# Reading a nanobody interface through its side chains

Our target is a bacterial alpha-L-rhamnosidase N-terminal domain-containing protein.

Target sequence: MGDGPDARPTHRIELTLHRPRYALYWGIRPTLVIGERGQPAQWGVGTWQVAAEENVTVGAYLFNRVWRFGQADVALEPQHAPALAYRAPALPFLRGRIRASAPG

Starting nanobody, numbered sequentially: QVQLQESGGGLVQPGGSLRLSCAASGSIRLVLRMGWYRQAPGKQREQVATINFAGRTKYADSVKGRFTISRDNAKNTVYLQMNSLKPEDTAVYYCNAIVYTLNYENVESWGQGTQVTVSS

Structure prediction before any mutation:
């Protein structure tokens, strides 16, 4: 309990949301899912706070106003803060991919 | 604003099977995670099985190999197939969902619970 009762320890991660160069869809922004909380996001590089002392999942999906696609997630171990890259699929019925960069 | 409808509990003999289902309805943009927790008399509630929006599952060690969680991709419905039931599985089983709502809120919802009783 080094951080007080109302504050959970967090750390920052870098996550890059890659739009494919050639996509059969347009005008879609990704939804980010961190620690089982959804939030809107934008393509490109971002930094996000995630819980530091527990396993947390980081993921994303896309919605084309009719169906969801591009789902992917990755599980992070406690105290592990890699750079992550989400790559959306070119086709609107495929899953996405999330990979961790090599840790420092 | 998010409702969970559970079904499938009951009384079964040791070694038997039951299938629980839970459907989420209401103000839903995406069900982020659904699954079951259980609570036996005198014990703390424990997670039994969950499945998330990307298909990732988690199971309590005590049920691995015997219970299987699955999702109907066309509906906000999950199923728990419970095989090789033991008296130790006797508990009230609660459906739980974490939902990203139409108002961009993240909410947790619980079902009313369904009794599963495994006795000879």
């Amino acid at each position: 309990m080094g951080d007080g009762p109302d504050a959970r320890p967090t750390h920052r991660i870098e996550l890059t949301l890659h739009r494919p160069r050639y996509a059969l869809y347009w005008g879609i922004r990704p939804t980010l899912v961190i620690g089982e909380r959804g939030q809107p996001a934008q393509w490109g590089v971002g930094t996000w706070q995630v819980a530091a002392e527990e396993n947390v999942t980081v993921g994303a999906y896309l919605f084309n106003r009719v169906w969801r696609f591009g789902q992917a997630d990755v599980a992070l171990e406690p105290q592990h803060a890699p750079a992550l890259a989400y790559r959306a699929p070119a086709l609107p019925f495929l899953r996405g991919r999330i990979r961790a960069s090599a840790p420092g | 604003q998010v409702q969970l409808q559970e079904s499938g509990g009951g009384l079964v003999q040791p070694g038997g099977s039951l299938r629980l289902s839970c459907a989420a309805s209401g103000s839903i943009r995406l069900v982020l995670r659904m699954g079951w927790y259980r609570q036996a008399p005198g014990k703390q509630r424990e997670q039994v099985a969950t499945i998330n929006f990307a298909g990732r599952t988690k199971y309590a060690d005590s049920v691995k190999g015997r219970f299987t969680i699955s999702r109907d991709n066309a509906k906000n419905t999950v199923y728990l197939q419970m095989n090789s039931l033991k008296p130790e599985d006797t508990a009230v089983y609660y459906c739980n969902a974490i939902v990203y709502t139409l108002n961009y809120e993240n909410v947790e919802s619980w079902g009313q619970g369904t009794q599963v009783t495994v006795s000879s």

Every structure and binding outcome here comes from prediction, and nothing has been measured.

## L32->S

With L32->S, our binder is predicted to hold the target more tightly. In CDR1, the leucine lies against target V33, R37 and G38. Serine gives these up, settles beside target E36 and hydrogen-bonds to its backbone, while binder F53 picks up target D73. The new hydrogen bond plausibly repays the lost nonpolar contact. This mutant becomes the reference, the best design so far, on which we build and against which we compare.

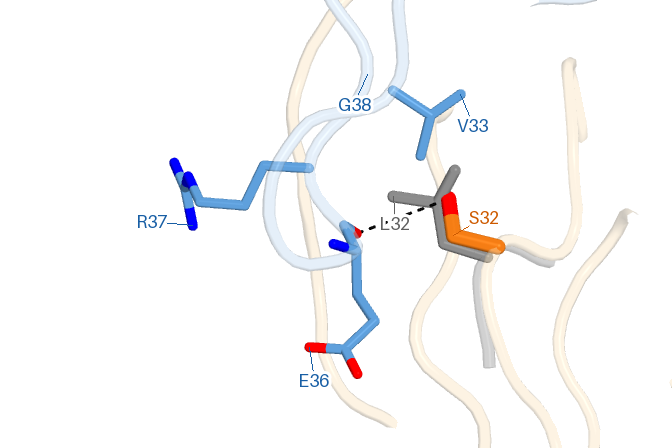
L32->S near target V33, E36, R37 and G38, with the old side chain gray, the new one orange and target residues blue. Each close-up shows one of several predicted models, with close polar atoms joined by dashes; the discussion ignores those that don't recur across predictions.

## I98->R and L102->F

Introducing I98->R and L102->F leaves predicted affinity about where it is. In CDR3, arginine turns the isoleucine's contact with target E36 into a salt bridge, while neither residue at binder position 102 keeps hold of the target. Why no gain from pairing opposite charges? Perhaps the attraction only repays the cost of taking them out of water. We keep the reference.

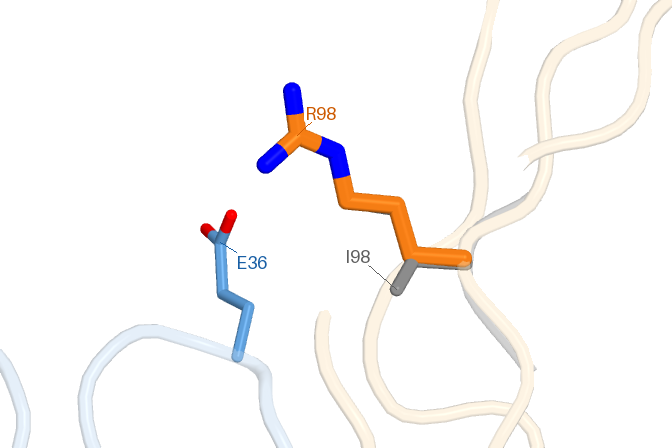
I98->R beside target E36.

## S32->T, F53->H and R56->K

The combination of S32->T, F53->H and R56->K badly hurts predicted binding. No reliable complex emerges, so we can only consider what is disturbed. Binder S32 bonds to the backbone of target E36. In CDR2, F53 covers target V33, G59, A60, Y61, Q71 and D73, and R56 forms a salt bridge with target D73. A smaller, more polar histidine may suit that broad patch poorly, but we cannot separate the substitutions. None is kept.

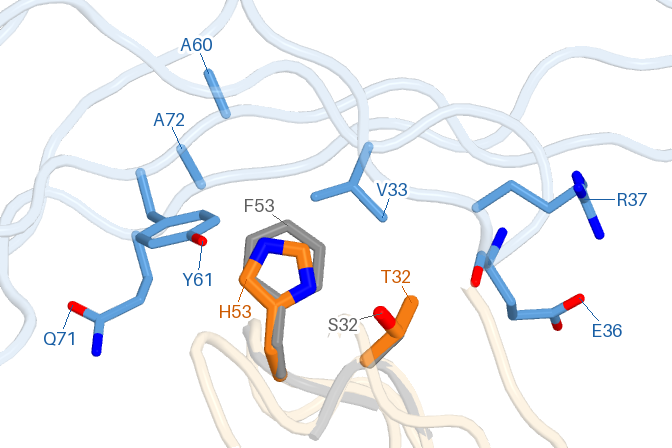
F53->H and S32->T laid onto the earlier pose, near target V33, E36, R37 and Y61.

## F53->D and Y100->N

When F53->D and Y100->N are introduced, the predicted complex is far weaker, and its arrangement is uncertain. Both remove an aromatic ring from the binder: F53 from the patch around target V33 and Y61, and Y100, in CDR3, from target T31, G38 and Q39. Short polar side chains probably cannot cover these surfaces, and the aspartate may also repel target D73. The reference stands.

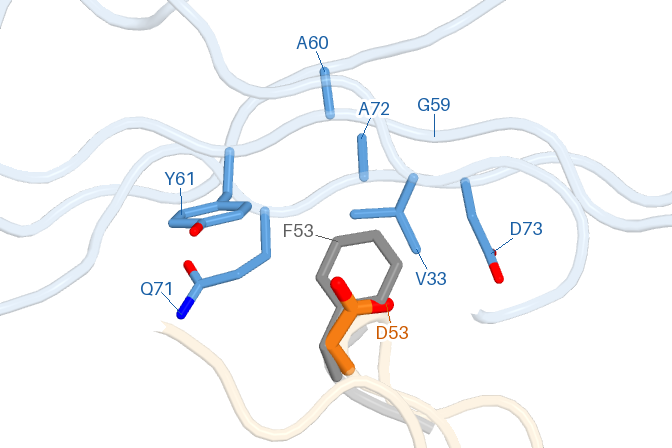
F53->D laid onto the earlier pose, near target V33, G59, Y61 and D73.

## F53->M

Next to the reference, the F53->M mutant is expected to bind far worse. Here we have a substitution on its own. Of the phenylalanine's broad footprint, methionine retains only target Y61. Binder N52 also loses its hydrogen bond to target D73, and binder A54 leaves target A72. Small gains by binder L30 and N106 do not compensate. Being hydrophobic is apparently not enough, and the flat ring seems to matter. F53 stays.

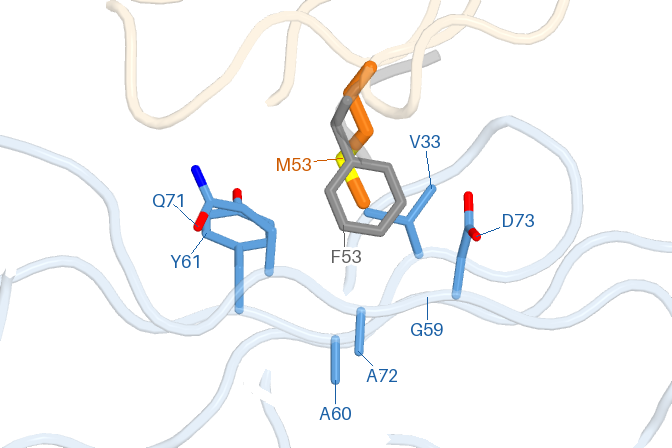
F53->M among target V33, G59, A60, Y61 and D73.

## R29->K and F53->W

With R29->K and F53->W, the binder is predicted to hold the target more loosely. In CDR1, lysine preserves the backbone hydrogen bond to target R68. Tryptophan still reaches target V33, G59, Q71 and D73, but misses A60 and Y61. Binder N52 switches its hydrogen bond from target D73 to T57, and binder A54 leaves target A72. The larger ring may seat CDR2 differently, though the lysine could contribute too. We keep neither.

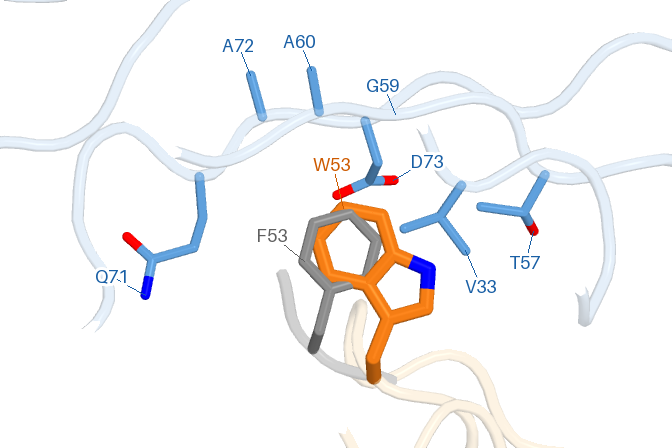
F53->W near target V33, T57, G59, Q71 and D73.

## R33->Y and R56->E

Introducing R33->Y and R56->E sharply lowers predicted affinity, leaving no dependable placement. Look at the charges: binder R33, in CDR1, sits against target E36, and binder R56 pairs with target D73. This mutant removes both positive charges and brings a negative one toward D73. An electrostatic mismatch is a reasonable inference, and we retain the arginines.

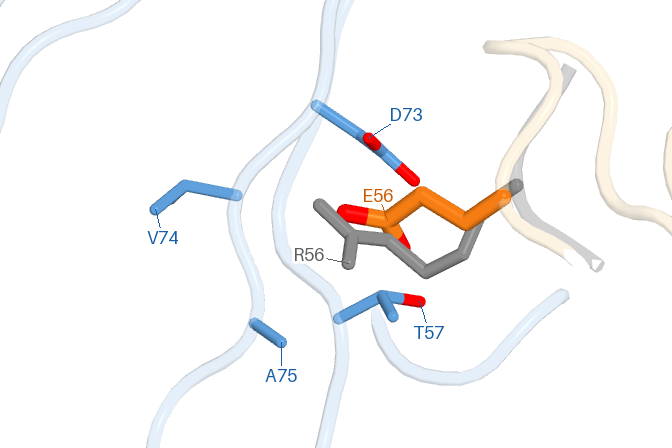
R56->E laid onto the earlier pose, near target T57, D73, V74 and A75.

## I98->V and Y100->R

The pair I98->V and Y100->R greatly hurts predicted binding, and the complex cannot be modelled with confidence. Valine shortens the side chain touching target E36. Arginine replaces the ring lying over target T31, G38 and Q39 with a flexible, charged chain. Glycine leaves backbone exposed for a ring to rest on, so I suspect the tyrosine's loss, although it is not isolated. The reference is unchanged.

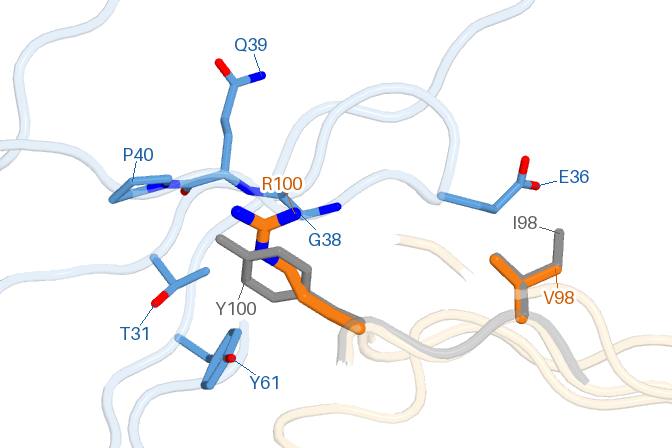
Y100->R and I98->V laid onto the earlier pose, near target T31, E36, G38 and Q39.

## L30->Y, A54->I and Y100->R

When L30->Y, A54->I and Y100->R come together, the modelled complex is much weaker, with no trustworthy geometry. Binder L30, in CDR1, touches target Y61. Binder A54, in CDR2, fits against target A72 and D73, with a backbone hydrogen bond to target R95. Enlarging both may crowd the interface, and the binder again loses its Y100 ring. We set this mutant aside.

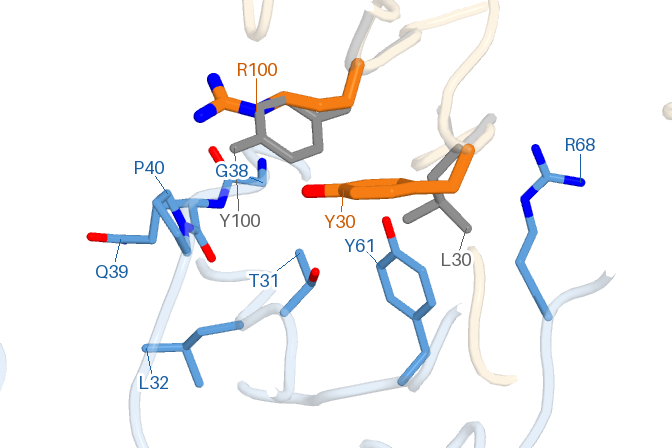
L30->Y and Y100->R laid onto the earlier pose, near target T31, G38, Y61 and R68.

## L30->W, F53->I and A54->Y

Compared with the reference, the mutant carrying L30->W, F53->I and A54->Y is predicted to bind far worse, without a convincing docked position. Bulky rings replace the leucine beside target Y61 and the alanine beside target A72 and D73, while a branched chain replaces the binder's F53 ring. Adding aromatic surface next door apparently does not make up for removing it here, and may itself cause crowding. Nothing carries forward.

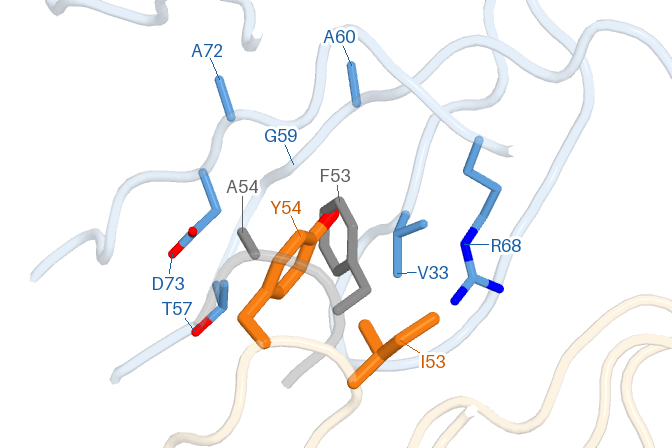
A54->Y and F53->I near target V33, T57, G59, A72 and D73.

## R56->Y, Y100->K and N106->P

With R56->Y, Y100->K and N106->P, the expected grip is much looser, and the binder's position is unresolved. The salt bridge to target D73 is no longer possible, and the ring over target G38 is gone. In CDR3, N106 touches target R37 and hydrogen-bonds to the backbone of G38. Proline has no hydrogen-bond donor and constrains the loop. Any of these could matter, and we keep the reference.

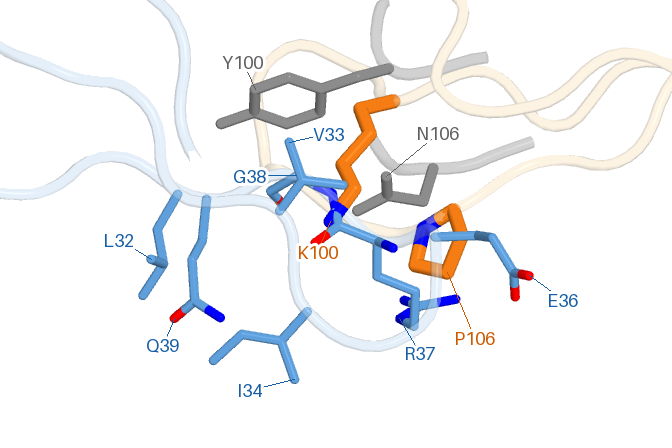
Y100->K and N106->P laid onto the earlier pose, near target E36, R37, G38 and Q39.

## S32->E, N52->H and R56->H

Introducing S32->E, N52->H and R56->H cuts predicted affinity severely, and no credible complex forms. Glutamate puts a negative charge where the serine meets target E36, inviting repulsion. In CDR2, the histidines replace both the asparagine that hydrogen-bonds to target D73 and the arginine that pairs with it. Histidine is mostly uncharged at neutral pH, so it is probably a poor stand-in for that arginine. We discard this mutant.

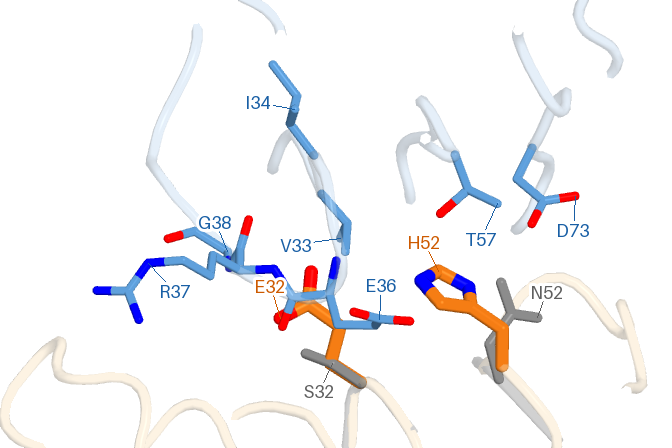
S32->E and N52->H laid onto the earlier pose, near target E36, R37, T57 and D73.

## V31->I

The V31->I substitution is essentially neutral for predicted binding. Although this binder position lies between contacting residues in CDR1, neither valine nor isoleucine consistently touches the target. The extra carbon presumably has nothing to engage, so we stay with valine.

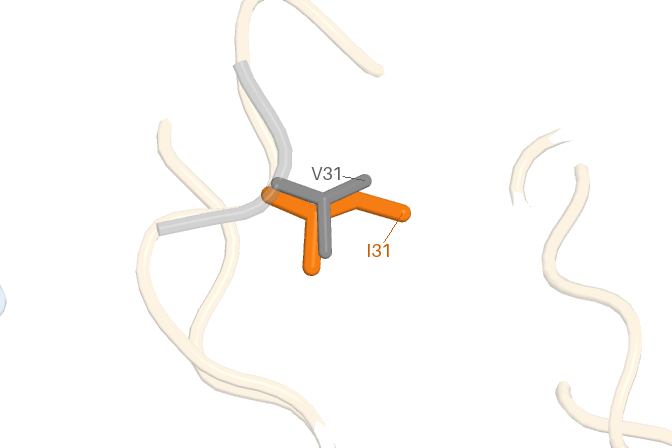
V31->I, with no target residue close enough to draw.

## R29->E, S32->L and L102->F

When R29->E, S32->L and L102->F are introduced, the predicted complex is tighter. Glutamate keeps the backbone hydrogen bond to target R68, adds a hydrogen bond to target Y61, and rests against Y61 and F63. Binder F102 now meets target F63 as well. The restored leucine trades target E36 for V33 and R37.

Remember that serine is favored over leucine in our starting background, and that F102 makes no lasting contact in the I98->R mutant. That points toward E29, possibly working with F102, but does not isolate it. All three substitutions enter the new reference.

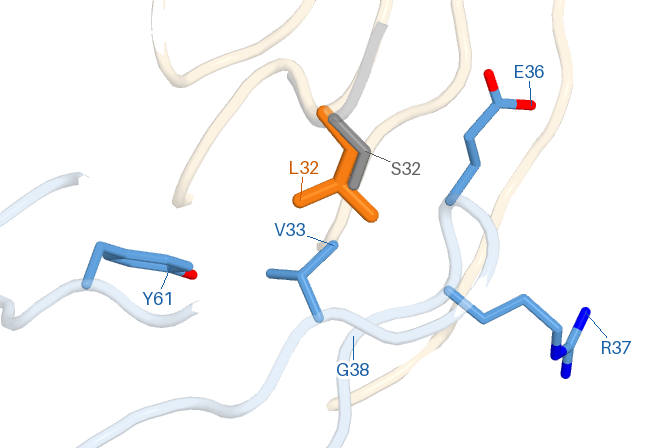
S32->L near target V33, E36, R37, G38 and Y61.

## N52->G, Y100->M and N106->E

Against this reference, the mutant with N52->G, Y100->M and N106->E is expected to bind far worse. Glycine loses the hydrogen bond to target D73 and only grazes target E36. Methionine keeps target G38 but loses T31 and Q39. Glutamate gains a salt bridge with target R37 while giving up the bond to the G38 backbone. Binder I28, L32 and F53 shed contacts too. A new charge pair seemingly cannot offset so much lost fit, and the reference holds.

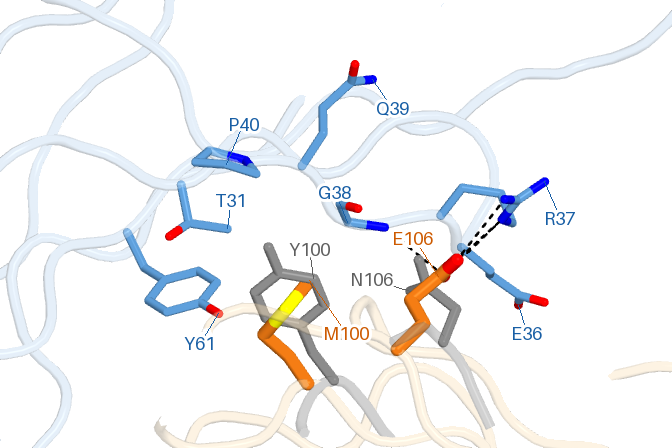
Y100->M and N106->E near target T31, R37, G38 and Q39.

## E29->R and A54->V

With E29->R and A54->V, the binder's predicted hold is looser. Arginine retains the backbone bond to target R68 but loses target Y61 and F63. Binder F102 also leaves F63, and binder I28 loses its backbone bond to R68. Valine preserves the alanine's contacts and adds target Q71. Since the losses cluster around the arginine, this supports a role for E29, although valine may share the cost. We keep E29 and A54.

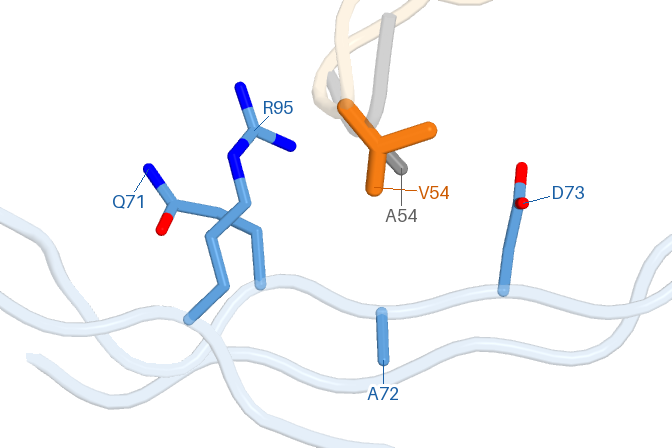
A54->V beside target Q71, A72, D73 and R95.

## G55->D and Y104->G

Introducing G55->D and Y104->G raises predicted affinity. Yet neither position, in CDR2 and CDR3 respectively, makes lasting contact before or after. Instead, binder N52 moves its hydrogen bond from target D73 to T57, F53 exchanges target A60 for T57, and R56 gains target A75. Binder I28 loses its backbone bond to target R68. These contacts do not really explain the gain. Adding and removing glycines may change how the loops settle. This mutant becomes the reference.

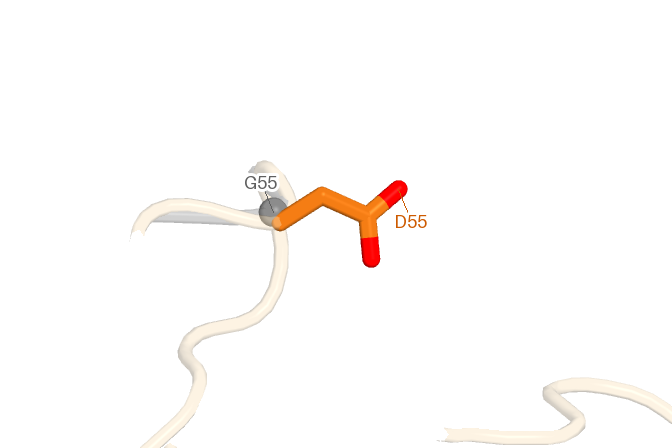
G55->D with the old binder laid onto the new pose, and no target residue close enough to draw.

## E29->I, L30->I and I98->Y

The set E29->I, L30->I and I98->Y strongly hurts predicted binding. Much looks familiar: binder I29 still touches target Y61 and F63, I30 touches Y61 and R68, and Y98 touches E36. But isoleucine cannot make the glutamate's hydrogen bonds to target T31 and Y61. CDR2 shifts too, leaving target T57 and A75 as N52 returns to target D73 and F53 gains target Y61 and Q71. The lost E29 bonds are a plausible cause, though not an isolated one. We keep the reference.

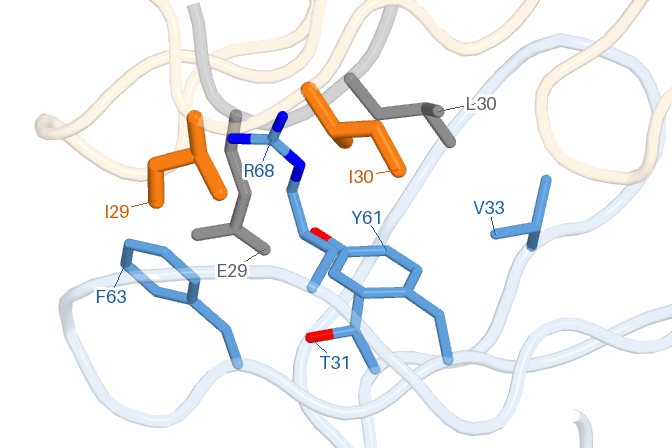
E29->I and L30->I near target T31, V33, Y61, F63 and R68.

## R56->K

Next to the reference, the R56->K mutant is predicted to bind about equally well. In this background the arginine rests against target A75, without its earlier salt bridge to D73. Lysine only brushes target T57. The A75 contact therefore seems dispensable here, at least with the positive charge preserved. The reference stays.

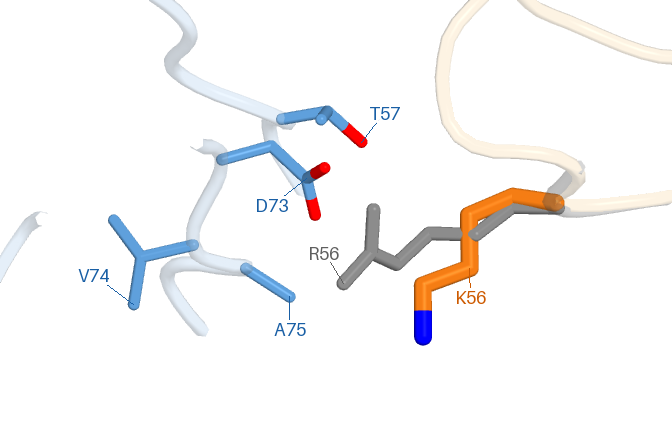
R56->K near target T57, D73, V74 and A75.

## What this target wants from a binder

Our best design is the reference established by G55->D and Y104->G. It also carries R29->E and L102->F, with leucine back at position 32. It is predicted to bind far better than the starting nanobody, through a confidently modelled interface.

Final sequence: QVQLQESGGGLVQPGGSLRLSCAASGSIELVLRMGWYRQAPGKQREQVATINFADRTKYADSVKGRFTISRDNAKNTVYLQMNSLKPEDTAVYYCNAIVYTFNGENVESWGQGTQVTVSS

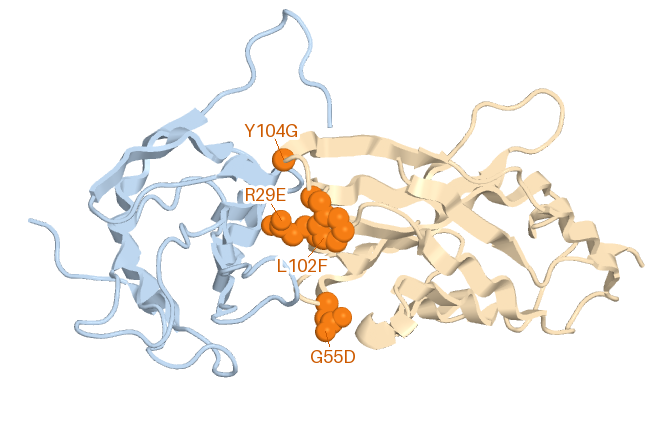
The final complex, with the target pale blue, the binder pale orange and side chains differing from the start as orange spheres.

The predictions favor two aromatic anchors on the binder: F53 over target V33, T57 and G59, and Y100 over target T31, G38 and Q39. Every mutant replacing either does worse, though only F53 is replaced alone. They also favor binder E29, hydrogen-bonding to target T31 and Y61, with binder L30 against Y61 and R68 and F102 beside target F63.

Around these, the favored binder has R33 and I98 at target E36, a small A54 against target D73, and asparagines at 52 and 106 bonding to target T57 and the G38 backbone. Binder position 32 accommodates serine or leucine, position 56 takes arginine or lysine, and D55 with G104 appears to help indirectly.

Finally, the predictions argue against flexible or small polar replacements for the rings, and suggest caution with extra bulk at binder positions 30 and 54 or negative charges facing target E36 and D73. They favor preserving close fit and hydrogen bonds over adding a salt bridge for its own sake.